The target was a ChrR-like protein with a cupin domain, from Actinomycetes.

Target sequence: MLTRIARWAPGTTSGAEVIRHEYVEEVYLLEGELTDLTLQRTFRPGDYACRPPGMPHGPYTTGTGCVMLEIRYSAG

Starting antibody Fv, with heavy (H:) and light (L:) chains each numbered sequentially: VH: QVQLQQPGTELVKPGASVKLSCKASGYTFTDSFMHWVKQRPGQGLEWIGHIYAELRLINYNEKFKRMATLTVDKSSSTAYMQLSSLTSEDSAVYYCARSEIRHYHEIDYWGQGTSVTVSS VL: EIQMTQTTSSLSASLGDRVTISCRASQDIYNVLNWYQQKPDGTVKLLIYYASKLQSGVPSRFSGSGSGTDYSLTISNLEQEDIATYFCQQTDDTPYTFGGGTKLEIK

All structures and effects described here came from computational prediction, and none was confirmed by experiment.

The first design, H:H105R, was predicted to be harmful. It replaced a histidine in CDR-H3 with a longer, positively charged arginine. Neither it nor the starting sequence could be placed reliably on the target, so no contact explained the difference. The starting sequence remained the parent sequence, the best design so far and the base for further swaps.

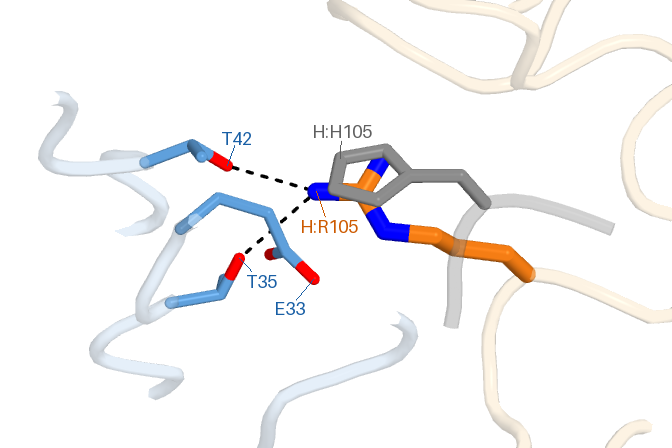
H:H105R near target E33, T35 and T42, with the old side chain in gray, the new one in orange and target residues in blue. In every panel, a dashed line is a polar contact in that particular model; some don't hold up in repeat predictions, and the text doesn't count them.

With H:H50F + H:L57M + H:R102T + H:Y104R, predicted affinity decreased. These swaps changed two side chains in CDR-H2 and moved a positive charge along CDR-H3, at the cost of a tyrosine. The binding position stayed uncertain, no single swap could be blamed, and none was kept.

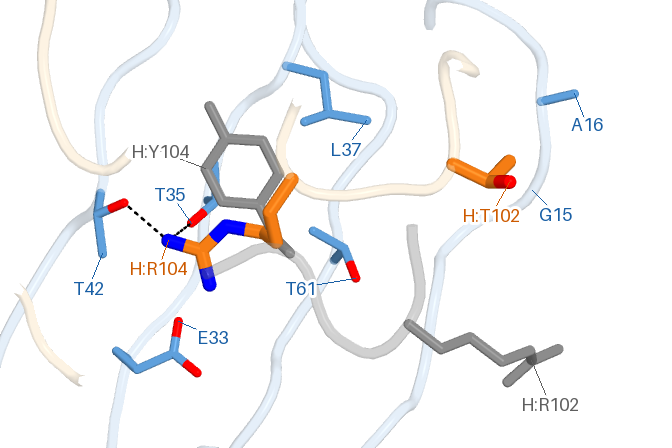
H:Y104R and H:R102T, with target residues including E33, T35, L37 and T61.

H:D31K was expected to give a weaker binder than the parent sequence. It turned a negative charge in CDR-H1 into a positive one, but neither version docked convincingly, and the cause remained unclear.

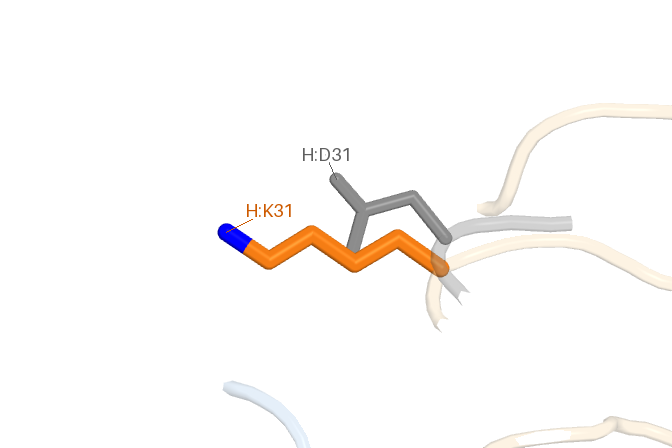
H:D31K, with no target residue close enough to be drawn.

The CDR-H2 swap H:L57I was predicted to be harmful. Isoleucine is the same size as leucine but branches nearer the backbone, which can alter packing. Without a dependable model of either complex, that explanation could not be checked, and leucine stayed.

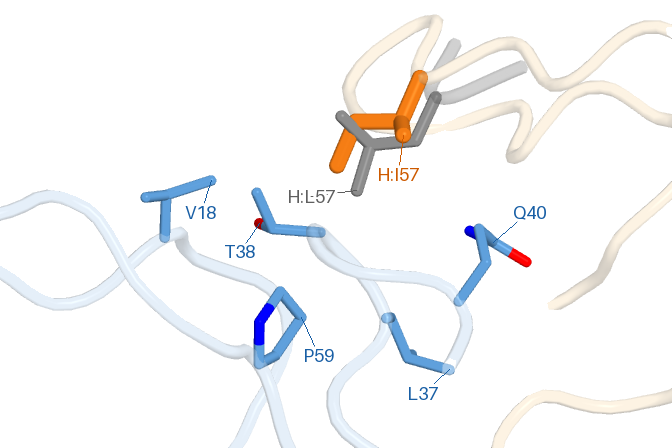
H:L57I beside target V18, L37, T38, Q40 and P59.

For H:Y52L, also in CDR-H2, predicted affinity decreased. Leucine kept a nonpolar surface but gave up the flat ring and hydroxyl of tyrosine. The binder still had no settled position from which to read contacts.

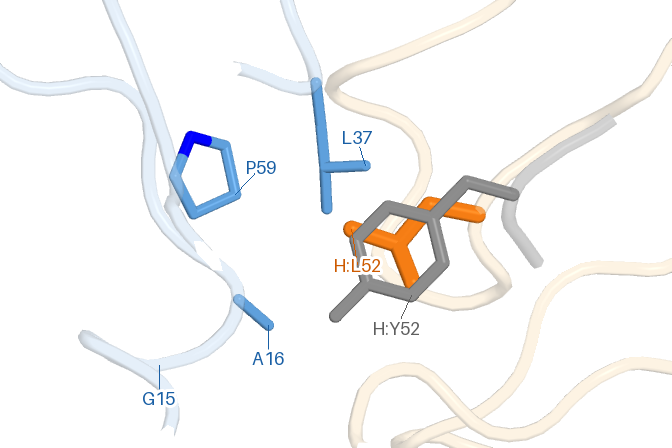
H:Y52L with target G15, A16, L37 and P59.

H:Y52N was expected to make a weaker binder too. Asparagine can form hydrogen bonds, but it is much shorter than tyrosine and offers little surface for packing. Its placement on the target was again unresolved.

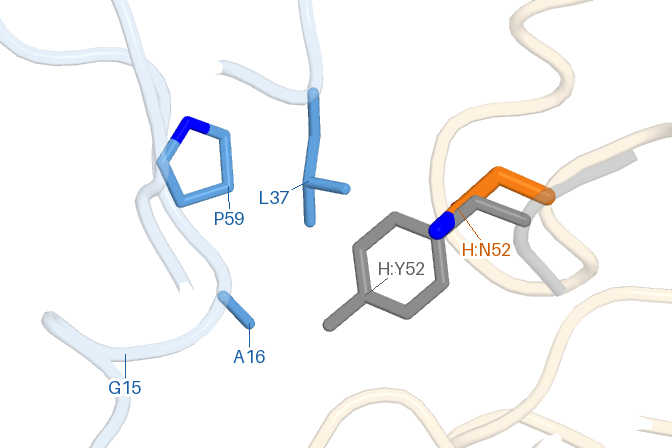
H:Y52N near target G15, A16, L37 and P59.

H:Y52Q, which put an amide on a longer side chain, was predicted to be harmful. The complex remained ill defined. Since leucine, asparagine and glutamine had all fallen short, a reasonable inference was that the size or aromatic ring of H:Y52 mattered, and it was retained.

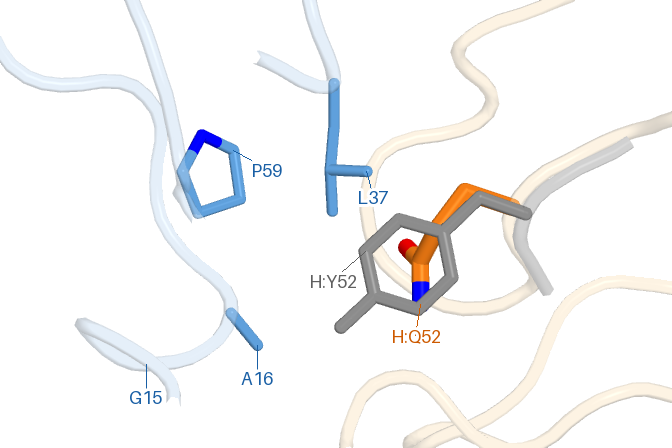
H:Y52Q alongside target G15, A16, L37 and P59.

Predicted affinity decreased with H:H105Y. The larger, phenolic ring in CDR-H3 left the docking uncertain, so there were no trustworthy contacts to compare with those of histidine.

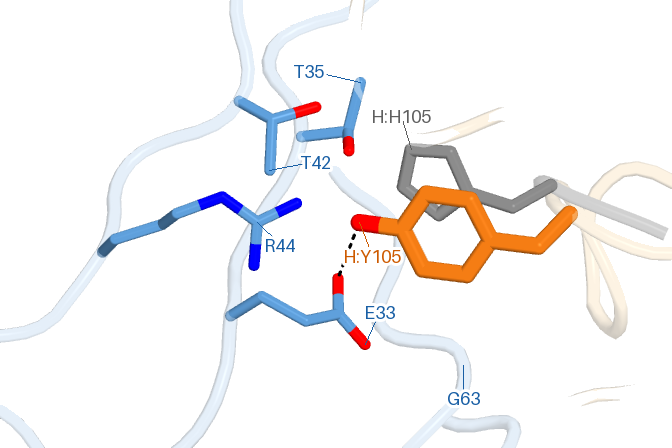
H:H105Y with target E33, T35, T42, R44 and G63.

The pair H:I101S + H:H105F was expected to yield a weaker binder. It made one CDR-H3 position small and polar and another more hydrophobic. No reliable arrangement emerged, the two effects could not be separated, and the parent sequence was still the starting one.

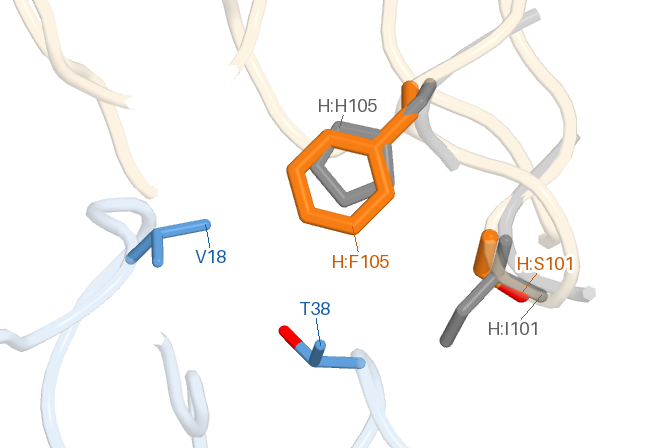
H:I101S + H:H105F near target V18 and T38, with the old binder laid onto the new pose.

H:D31M was predicted to be helpful. With aspartate there had been no well-defined complex, whereas methionine in this CDR-H1 position rested against A16 in a target loop. Alanine offers only a methyl group and no side-chain partner for a charge. A flexible, nonpolar residue plausibly suited it better than either aspartate or the lysine tried earlier. This design became the parent sequence.

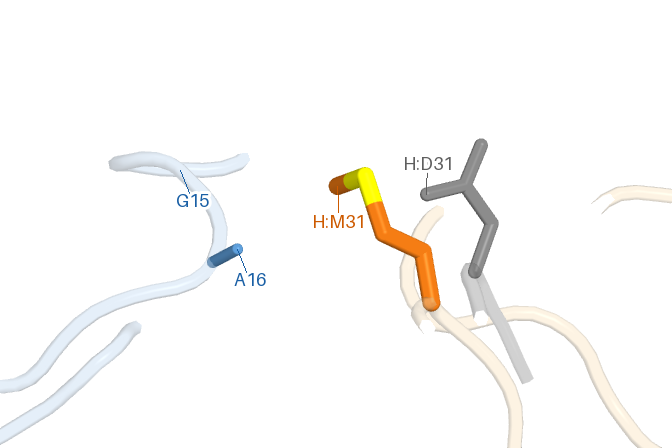
H:D31M beside target G15 and A16.

L:V32T was predicted to be harmless, with essentially no change. The valine in CDR-L1 had made no consistent contact with the target, and the similarly shaped threonine only grazed target T64. So marginal a contact apparently added little, and valine was kept.

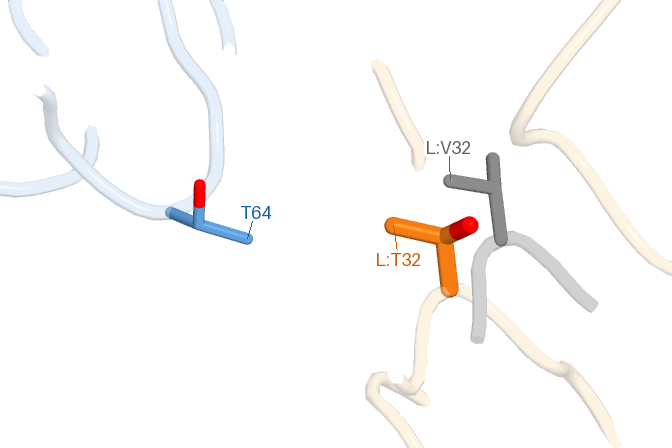
L:V32T near target T64.

With H:M31W, predicted affinity decreased sharply. Methionine had lain against target A16, but with tryptophan the binder no longer had a reliable position at all. The rigid double ring was probably too bulky for this spot. Taken with the aspartate and lysine results, this suggested that the position needed a side chain both nonpolar and slender. H:M31 stayed.

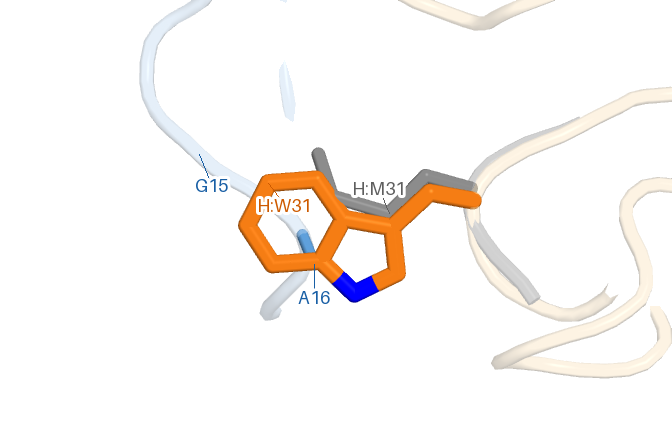
H:M31W with target G15 and A16.

H:L55M was expected to produce a stronger binder. Leucine in CDR-H2 had packed against target E17 and P59. Methionine kept E17 and exchanged P59 for its neighbor in the other loop, V18. Meanwhile H:Y52 took up packing on P59, and H:I101 met target T13. The longer, unbranched side chain may have reached the nonpolar V18 more easily while leaving P59 to the tyrosine. The swap joined the parent sequence.

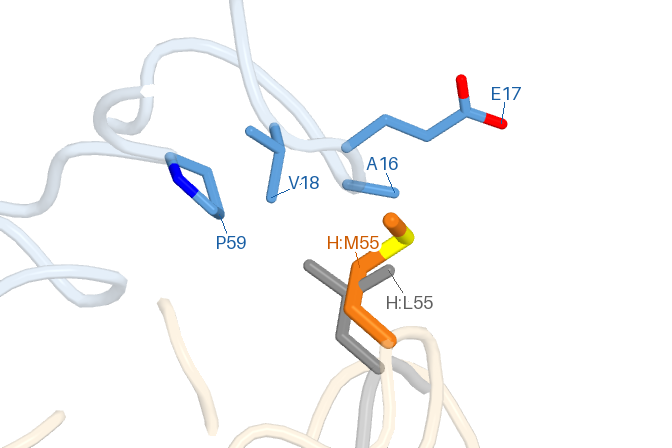
H:L55M among target A16, E17, V18 and P59.

H:H105R, tried again on the parent sequence that now held H:M31 and H:M55, was predicted to be helpful. Histidine had only brushed target E33, T35 and T42. Arginine formed a salt bridge with E33 and hydrogen bonds to both threonines, a good use of its reach and its charged, hydrogen-donating tip. H:Y104 also gained a hydrogen bond to T35. These gains seemed to outweigh the nearby positive charge of target R44 and the loss of the contact between H:I101 and T13.

The swap was carried forward, although it had been unfavorable in the starting sequence. A likely reading was that arginine paid off only once the rest of the binder was seated well enough to present it to E33.

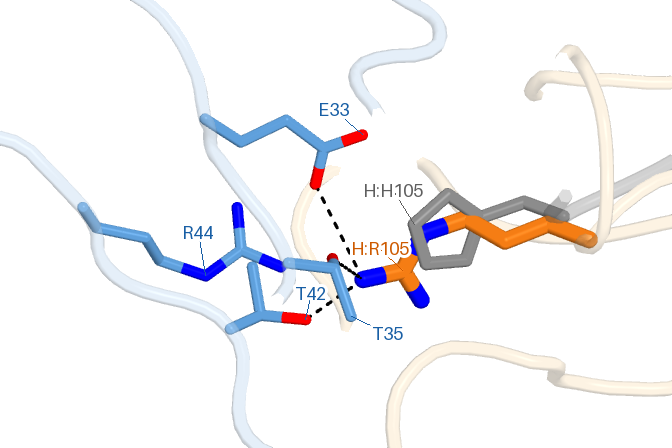
H:H105R with target E33, T35, T42 and R44.

Predicted affinity increased with H:H50N + L:Y96W. In CDR-H2, histidine had scarcely reached Q40 on a target strand, whereas asparagine hydrogen-bonded to it. Two amides pair naturally because each can both donate and accept. H:Y104 shifted its hydrogen bond from target T35 to Q40, and H:L57 gained packing on V18. In CDR-L3, neither tyrosine nor tryptophan made lasting contact with the target. The bonds around Q40 offered the most visible explanation, but L:W96 could have helped indirectly by supporting neighboring loops, so neither swap could take sole credit. Both entered the parent sequence.

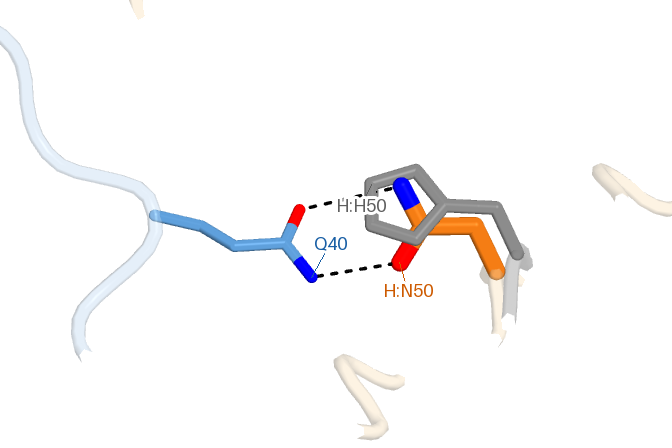
H:H50N beside target Q40.

H:F33L + H:N59S + H:I107V + L:Y30N was expected to be a stronger binder. Each swap made a side chain smaller. In CDR-H1, H:F33 had packed on target L37, while leucine only skimmed L37 and Q40, and H:Y52 gained packing on L37. H:S59 in CDR-H2 lay against target Q40 as asparagine had, and L:N30 in CDR-L1 preserved the tyrosine's contact with target R44. Neither H:I107 nor H:V107 in CDR-H3 engaged the target steadily. Removing bulk may have let H:Y52 settle closer, but the contacts did not clearly explain the gain or single out a swap. The whole set was kept.

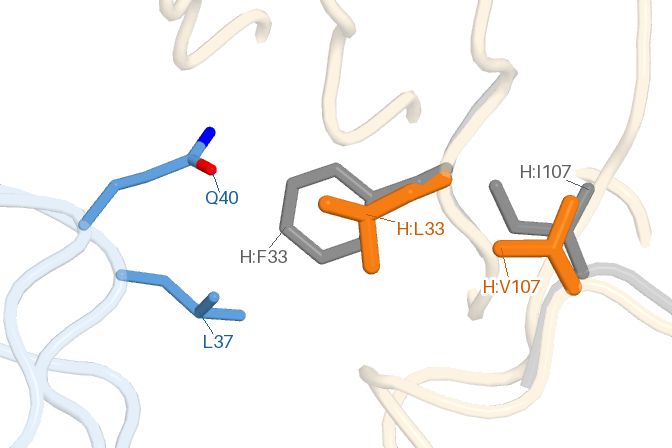
H:F33L and H:I107V, with target L37 and Q40.

That design was the best overall. It was expected to be a far stronger binder than the starting sequence, and its modelled interface was well defined.

Final sequence: VH: QVQLQQPGTELVKPGASVKLSCKASGYTFTMSLMHWVKQRPGQGLEWIGNIYAEMRLISYNEKFKRMATLTVDKSSSTAYMQLSSLTSEDSAVYYCARSEIRHYREVDYWGQGTSVTVSS VL: EIQMTQTTSSLSASLGDRVTISCRASQDINNVLNWYQQKPDGTVKLLIYYASKLQSGVPSRFSGSGSGTDYSLTISNLEQEDIATYFCQQTDDTPWTFGGGTKLEIK

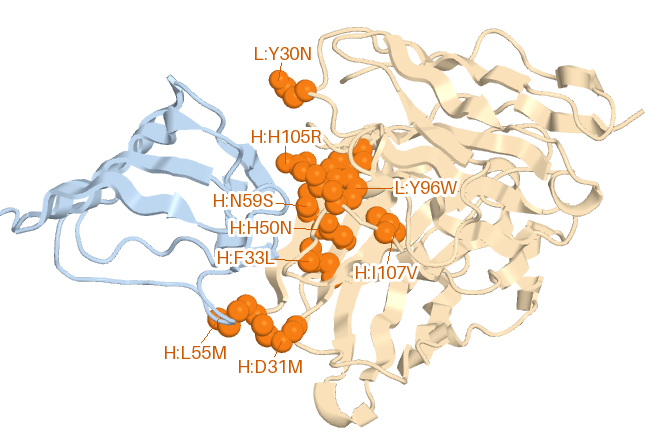
The final complex, with the target in pale blue, the binder in pale orange and side chains that differ from the start as orange spheres.

The predictions favored a binder that covered the target's nonpolar loop residues A16, V18, L37 and P59 with hydrophobic side chains. Flexible methionines suited H:31, against A16, and H:55, against E17 and V18. H:Y52 packed on A16, L37 and P59 and hydrogen-bonded to the A16 backbone, consistent with the poor showing of its smaller replacements. H:L57 covered V18 and L37, while H:I101 lay on L37 and P59 and used its backbone to hydrogen-bond to T61.

Along the target's strands, the predictions favored hydrogen-bonding side chains: H:N50 and H:Y104 for Q40, and H:R102 for the G11 backbone. Charges were matched by H:R105, which paired with target E33 and bonded to T42, and by L:D92, which paired with target R44. L:Y50 added a hydrogen bond to E33. Several of these residues were never varied alone, so their roles rested on the modelled contacts.

The predictions argued against a charge or a bulky ring at H:31 and against giving up the tyrosine at H:52. Like charges remained close between H:E54 and target E17 and between H:R105 and target R44, so more charge of the same sign at either spot would call for caution. Arginine at H:105 was favored only after the nonpolar contacts were in place.